Engineer: How does a nanobody grip a site that mixes exposed hydrocarbon, charged side chains and polar backbone? The target is a resolvase/invertase-type recombinase catalytic domain-containing protein from Vibrionaceae, possibly just one domain of it.

Target sequence: MKYGYAVRDNDLAMQLKSLNDFGCDDIQFGDDLPLVIDKLKQGDVVAVWRLDKLANNVAEVERVIEGVHRAGASVELLFERLNSGSDYKEVLSQLIGVMKEIEKL

Starting nanobody: QLQLVESGGGLVQAGGSLRLSCTASGSSDEMGWFRQGPGKEREFVASIRWSSGNTYYADSVKGRFTISRDNAKNTLYLQMNSLKSEDTAVYYCAALEGTPSRGVEIHWGKGTRVTVSS

Predicted starting complex, target first:
């Protein structure tokens, strides 16, 4: 299953367009990302338009990704064109590392 | 097909108020307002989940705008108070419906123009 997740902010129209273009089977919008994670089964995908739609800080982004991975699923980042699966795992990990260094400033 | 008819747009002074209406030909999972200002992309303003009555607002309008509904008339309202020049835009009524095969579909109204003069 490809689950899309969008938040109700000023970017909502762009988020929904991107998630529809990606071909999500089910798109959820709201503040209930944990409920989406609870539905996940091995091999599922959670897509968001941009990394910052997962959480408001890097530590929470990491926790979300870890929760998705515990379910055997992966995250797809449509704007960044990255994912947490095998194809881009190292690139995404390096990006998160850079973001942590920026937050220290 | 779901039809959405907006009304209530117009010219208003900064600090003033205006109320938009949108009448729908049927029901939807969630209805709301988006707007598109000059040279900008269309942006979310406010929405209401029809089943629960829960409301949602963009940060830029919280405390100034109130979304509400009249279920008997299938009518959505946006009360806009303390208007600013940056609120100038074409306001679109929208219905957001989940579909089993395509995710969320957005049905757009034709829009109603709001101009806030300084």
């Amino acid at each position: 299953m490809k689950y899309g997740y969008a938040v109700r902010d000023n970017d909502l129209a762009m988020q929904l367009k991107s998630l529809n273009d990606f071909g999500c089977d089910d798109i959820q919008f709201g503040d209930d990302l944990p409920l989406v994670i609870d539905k996940l089964k091995q091999g599922d995908v959670v897509a968001v338009w941009r990394l910052d739609k997962l959480a408001n800080n890097v530590a929470e982004v990491e926790r979300v990704i870890e929760g998705v991975h515990r379910a055997g699923a992966s995250v797809e980042l449509l704007f960044e064109r990255l994912n947490s699966g095998s194809d881009y795992k190292e690139v995404l990990s390096q990006l998160i590392g850079v973001m942590k260094e920026i937050e220290k400033l | 097909q779901l039809q959405l008819v907006e009304s209530g747009g117009g010219l208003v002074q900064a600090g003033g108020s205006l109320r938009l209406s949108c009448t729908a030909s049927g029901s939807s999972d969630e209805m709301g307002w988006f707007r598109q200002g000059p040279g900008k992309e269309r942006e979310f303003v406010a929405s209401i989940r029809w089943s629960s009555g829960n409301t949602y607002y963009a940060d830029s309008v919280k405390g100034r705008f109130t979304i509400s509904r009249d279920n008997a008339k299938n009518t959505l309202y946006l009360q806009m108070n303390s208007l600013k020049s940056e609120d100038t835009a074409v306001y679109y009524c929208a219905a957001l419906e989940g579909t089993p095969s395509r995710g969320v579909e957005i049905h757009w109204g034709k829009g109603t123009r709001v101009t806030v003069s300084s």

Analyst: All structures and effects on binding here are computed, not measured. Numbering is sequential along each chain, without an antibody scheme.

At the start, the target's loop residue Arg8 forms a salt bridge with binder Glu30, with binder Phe44, Tyr56 and Arg49 close by. Binder Phe34, Val104 and Ile106 cover helical target residues Leu12, Ala13 and Leu16, while binder Val104 and Leu96 reach Ile27 and Phe29 on a target strand.

Engineer: What happens with Glu30→Trp and Tyr56→Glu together?

Analyst: The mutant ranks worse than the start. Glu30, in CDR1, and Tyr56, just past CDR2, both contact target Arg8. Disturbing them probably costs that grip, but the mutant has no reliable pose, and neither mutation can be blamed alone.

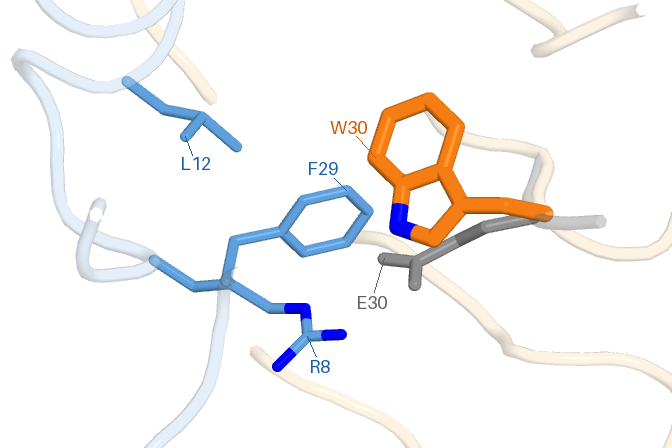
Glu30→Trp laid onto the earlier pose near target Arg8, Leu12 and Phe29, with the old side chain gray, the new one orange and target residues blue. In every panel, a dashed line is a polar contact in that particular model; a bond that most other predictions lack is treated as absent in the text.

Engineer: And Val104→Gln, in CDR3?

Analyst: It ranks about the same, so valine stays. Valine rests on target Leu16 and Ile27, where a polar amide might seem a poor substitute. Glutamine cannot be placed confidently, and the contacts do not explain the tolerance.

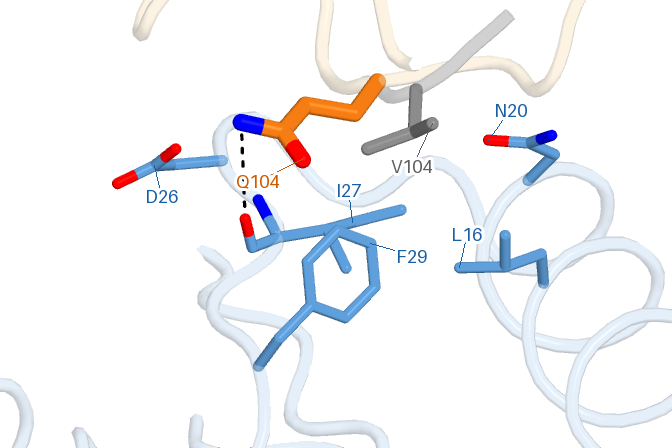
Val104→Gln beside target Leu16, Ile27 and Phe29.

Engineer: What about Glu30→Tyr alone?

Analyst: That is computed to be unfavorable. The new geometry is uncertain, but a neutral ring cannot replace glutamate's salt bridge to target Arg8, which is the likely cost.

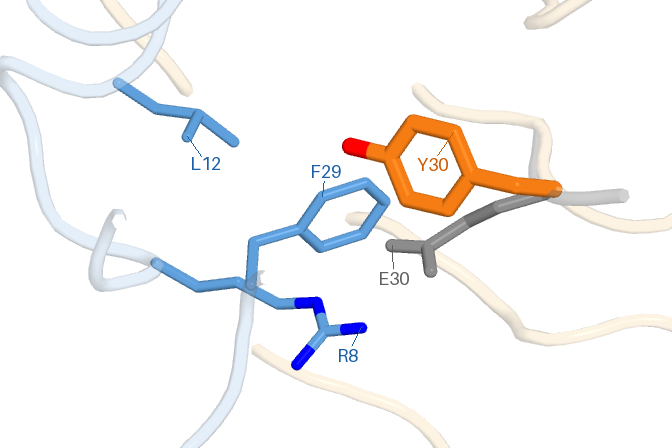
Glu30→Tyr laid onto the earlier pose near target Arg8, Leu12 and Phe29.

Engineer: And Glu30→Arg?

Analyst: It also ranks worse, with no dependable pose. A positive charge replaces the negative partner of target Arg8, plausibly turning attraction into repulsion.

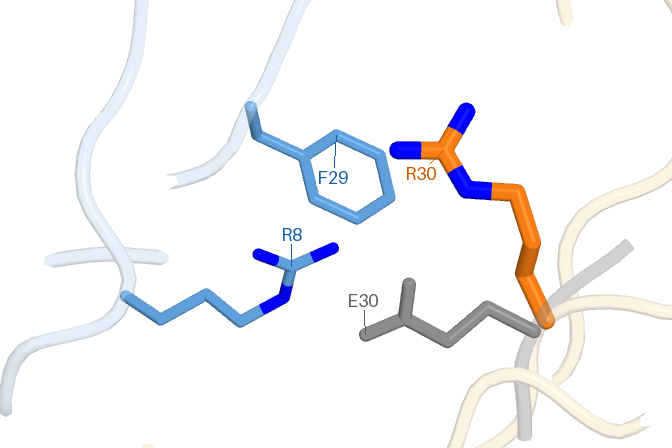
Glu30→Arg laid onto the earlier pose near target Arg8 and Phe29.

Engineer: How does Tyr56→His fare with Thr99→Ser?

Analyst: The pair ranks worse, and its placement is unresolved. Tyr56 lies against target Arg8, whereas Thr99 in CDR3 has no steady target contact. The smaller ring at 56 is therefore the likelier cause, though the effects are not separated.

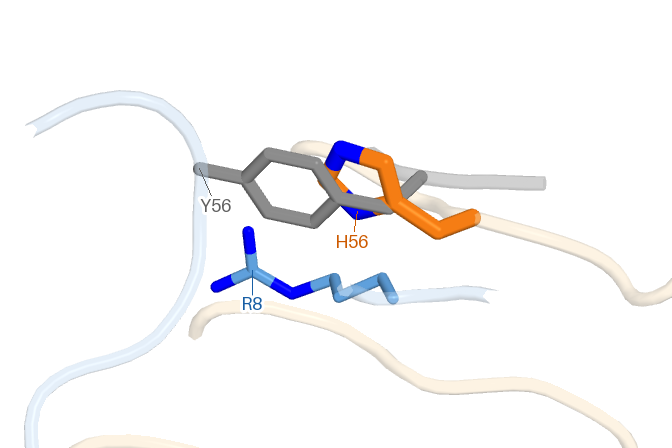
Tyr56→His beside target Arg8.

Engineer: What does Arg102→Gly do?

Analyst: This mutant ranks better and becomes the running best. The CDR3 arginine only grazes target Asn20 and Cys24, while glycine makes a backbone-to-backbone hydrogen bond with target Ile27. Glycine allows backbone angles that other residues resist, which may let the loop settle against the strand.

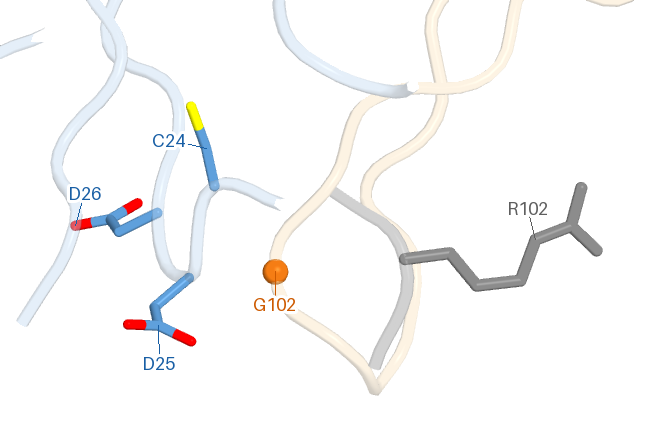
Arg102→Gly near target Cys24, Asp25 and Asp26, with the old binder laid onto the new pose.

Engineer: From there, what about Ser101→Asn with Gly102→Arg?

Analyst: It ranks worse than the running best. Serine just brushes target Cys24 and Asp25, and asparagine gains a backbone hydrogen bond with Asp25. However, arginine gives up the bond to target Ile27 for glancing contacts with Asn20 and Asp25. The new bond apparently does not compensate for losing glycine.

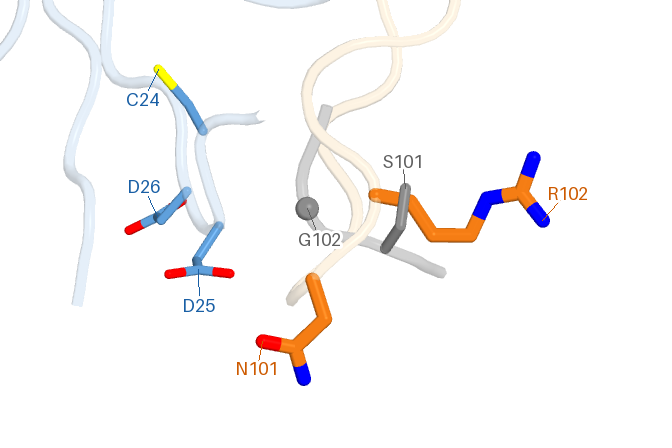
Ser101→Asn and Gly102→Arg near target Cys24, Asp25 and Asp26.

Engineer: And Ile106→Lys, late in CDR3?

Analyst: That ranks far worse. Isoleucine covers Ala13 and Leu16 on the target helix. No trustworthy pose emerges for lysine, but burying a charge against those nonpolar side chains would be expected to cost heavily.

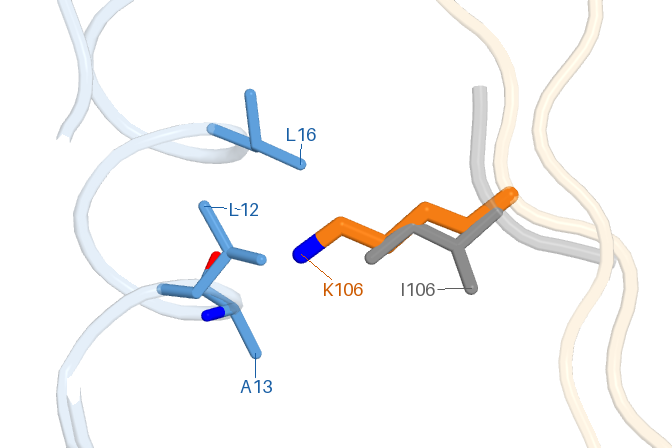
Ile106→Lys laid onto the earlier pose near target Leu12, Ala13 and Leu16.

Engineer: What comes of Glu30→Ile with Tyr56→Trp?

Analyst: Together they are computed to be strongly unfavorable. In the running best, Glu30 pairs with target Arg8 and touches Phe29, while Tyr56 flanks Arg8. Isoleucine removes the charge and tryptophan adds bulk. Either could contribute, and the mutant's arrangement is uncertain.

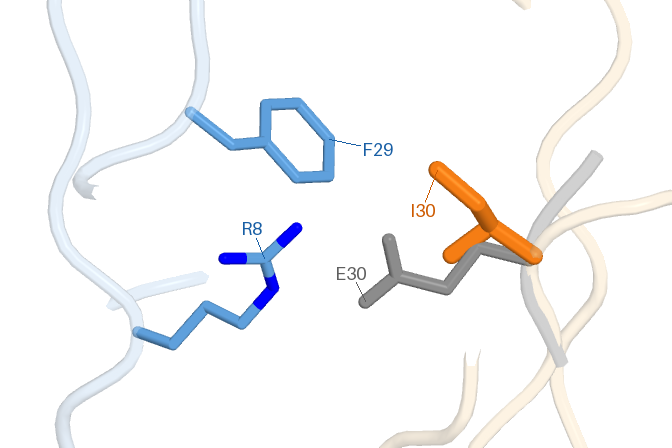
Glu30→Ile laid onto the earlier pose near target Arg8 and Phe29.

Engineer: How about Ile106→Arg?

Analyst: It ranks far worse and cannot be positioned reliably. As with lysine, a charged group replaces the hydrocarbon over target Ala13 and Leu16, suggesting that this patch needs a nonpolar partner.

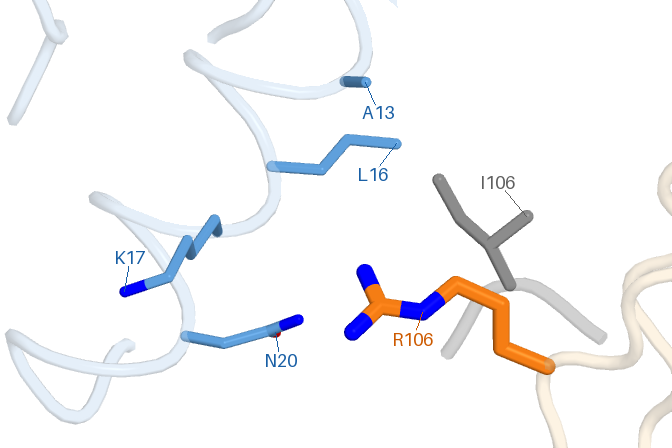
Ile106→Arg laid onto the earlier pose near target Ala13, Leu16, Lys17 and Asn20.

Engineer: And Leu96→Asn, early in CDR3?

Analyst: The mutation is computed to be strongly unfavorable. Leucine sits against the ring of target Phe29. Polar asparagine may weaken that packing or alter the loop's support, but without a clear pose the cause stays open.

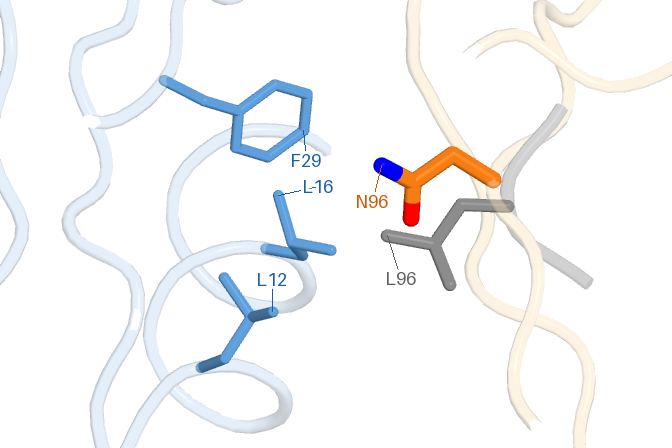
Leu96→Asn near target Leu12, Leu16 and Phe29.

Engineer: What does Ser101→Thr change?

Analyst: The ranking is essentially level, so serine stays. Both residues only skim target Cys24 and Asp25. Contacts from binder Glu30 to target Phe29 and from binder Phe44 to target Leu12 drop out, at no evident net cost.

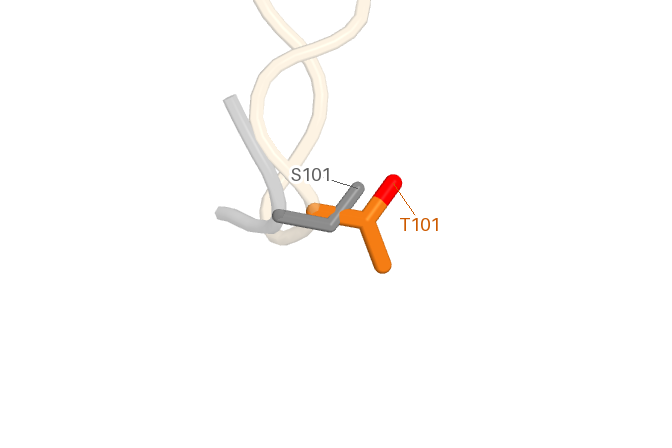
Ser101→Thr, with no target residue close enough to be drawn.

Engineer: What about Glu30→Pro with Val104→Lys?

Analyst: This mutant ranks far worse, with no settled pose. Proline removes the salt bridge to target Arg8 and constrains the backbone. Lysine puts a charge where valine now lies on target Leu16, Ile27 and Phe29, with its backbone hydrogen-bonded to Asn20. Both regions may suffer.

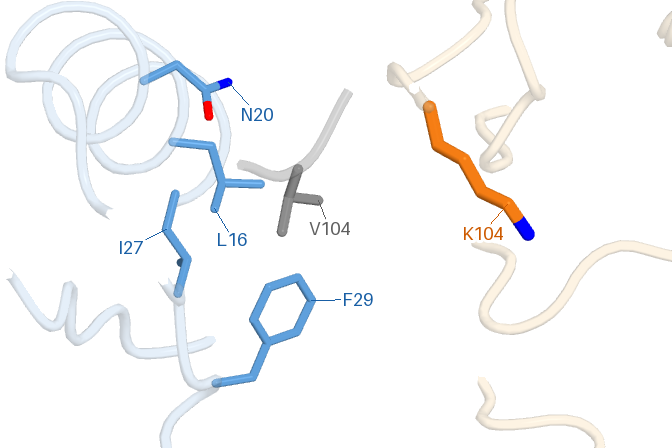
Val104→Lys laid onto the earlier pose near target Leu16, Asn20, Ile27 and Phe29.

Engineer: And Ser47→Tyr with Val104→Gln?

Analyst: The combination ranks far worse, and its geometry is unclear. Ser47, bordering CDR2, hardly reaches target Arg8, so tyrosine might crowd that spot. Glutamine replaces valine's nonpolar contact with target Leu16, Ile27 and Phe29. It is neutral in the starting design, but that lacks Gly102, so tyrosine cannot be singled out.

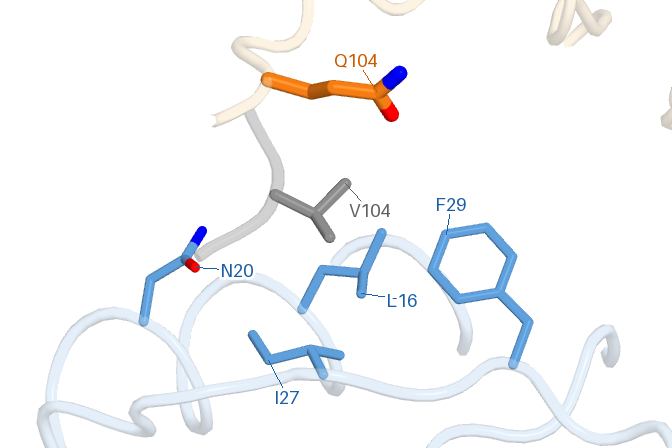
Val104→Gln laid onto the earlier pose near target Leu16, Asn20, Ile27 and Phe29.

Engineer: How does Val104→Trp fare?

Analyst: It ranks about the same and is not carried forward. Tryptophan keeps valine's contacts with target Leu16, Ile27 and Phe29 and the backbone bond to Asn20, while binder Phe44 loses touch with target Leu12. The patch seems to accommodate a large ring without rewarding it.

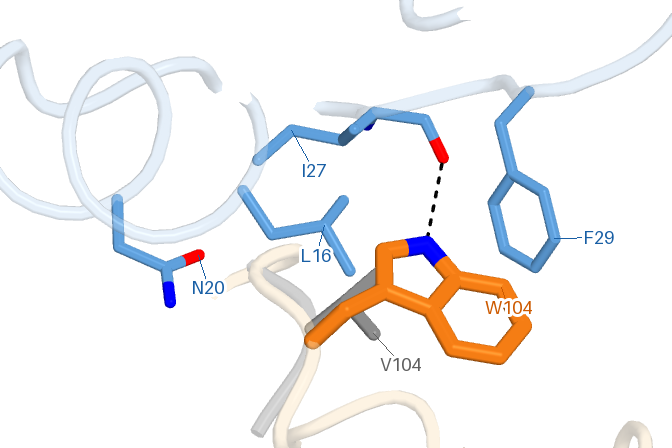
Val104→Trp beside target Leu16, Asn20, Ile27 and Phe29.

Engineer: And Tyr56→Asp?

Analyst: That is computed to be strongly unfavorable, with no reliable placement. An acid might seem a natural partner for target Arg8, but tyrosine offers a broad surface for arginine to lie against. Short aspartate probably cannot replace that packing.

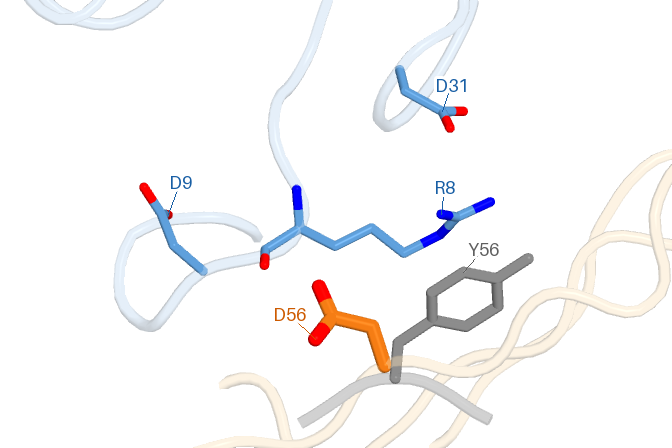
Tyr56→Asp near target Arg8, Asp9 and Asp31.

Engineer: What happens with Arg49→Ile, in CDR2?

Analyst: It ranks better and joins Gly102 in the running best. Arg49 holds a positive charge close to target Arg8, whereas isoleucine is neutral and makes only slight contact. Relief of repulsion is the likely gain, and it comes even though binder Glu30 and Leu96 lose their contacts with target Phe29.

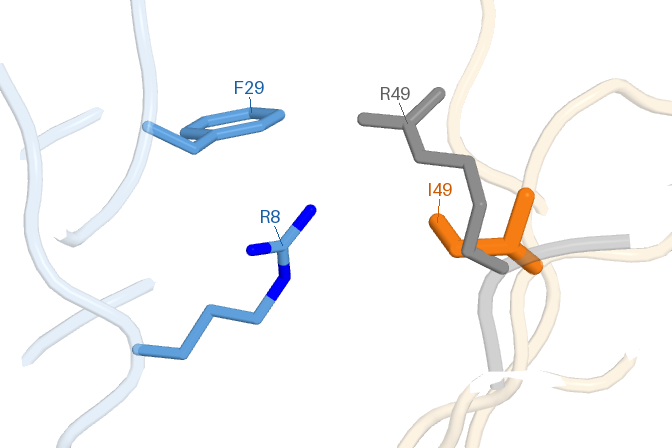
Arg49→Ile near target Arg8 and Phe29.

Engineer: And Gly98→Arg with Val104→Ile?

Analyst: The pair is computed to be favorable, and both are kept. Gly98 in CDR3 has no steady target contact, but arginine forms a salt bridge with target Asp26 and a hydrogen bond to the backbone of Ile27. Ile104 retains valine's contacts with target Leu16, Ile27, Phe29 and Asn20. The new polar bonds offer a plausible explanation, but neither mutation is assessed alone.

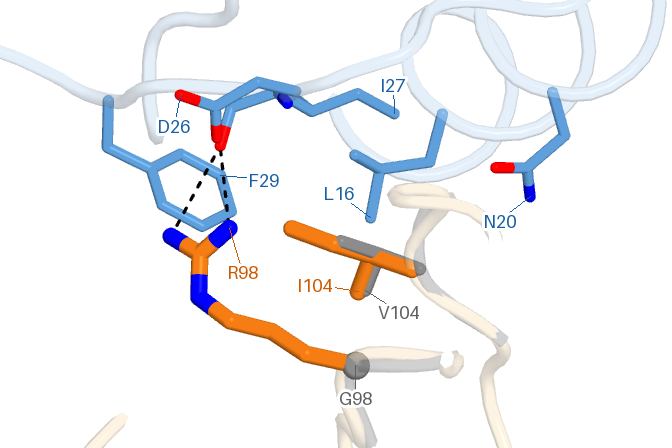
Gly98→Arg and Val104→Ile near target Leu16, Asn20, Asp26, Ile27 and Phe29.

Engineer: Which design ranks best overall?

Analyst: The one carrying Arg49→Ile, Gly98→Arg, Arg102→Gly and Val104→Ile. It ranks far better than the start, and its interface is predicted with moderate confidence.

Final nanobody: QLQLVESGGGLVQAGGSLRLSCTASGSSDEMGWFRQGPGKEREFVASIIWSSGNTYYADSVKGRFTISRDNAKNTLYLQMNSLKSEDTAVYYCAALERTPSGGIEIHWGKGTRVTVSS

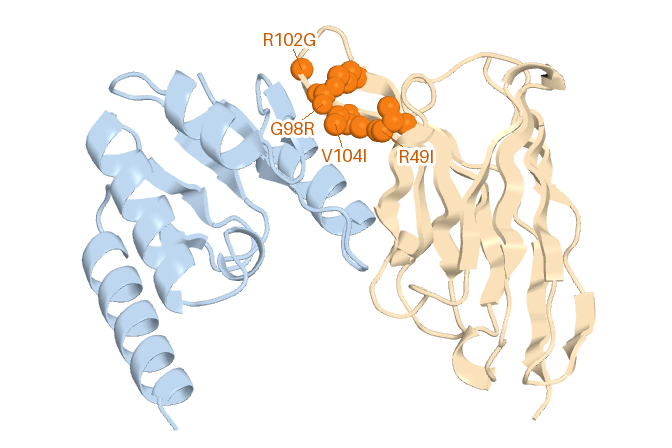
The final complex, with the target pale blue, the binder pale orange and side chains that differ from the start as orange spheres.

Engineer: So what does this target want from a binder?

Analyst: Around target Arg8, the predictions favor an acid at binder position 30, tyrosine at 56 and an uncharged residue such as isoleucine at 49. In the final model, binder Phe34, Glu43 and Phe44 also cover the target's loop and adjoining helix, though no mutant probes them.

Along the target strand, they favor glycine at binder position 102 for backbone pairing with Ile27. Binder Arg98, reaching target Asp26, is favored in combination with Ile104. Over the nonpolar patch around target Leu16, the best-ranked designs keep hydrophobic side chains at 104 and 106. Binder Leu96 is also worth retaining, although its contact with target Phe29 does not persist.

The predictions argue against positive charge beside target Arg8 or at binder position 106, and probably at 104. They also disfavor giving up the acid at 30, the tyrosine ring at 56 or the glycine at 102.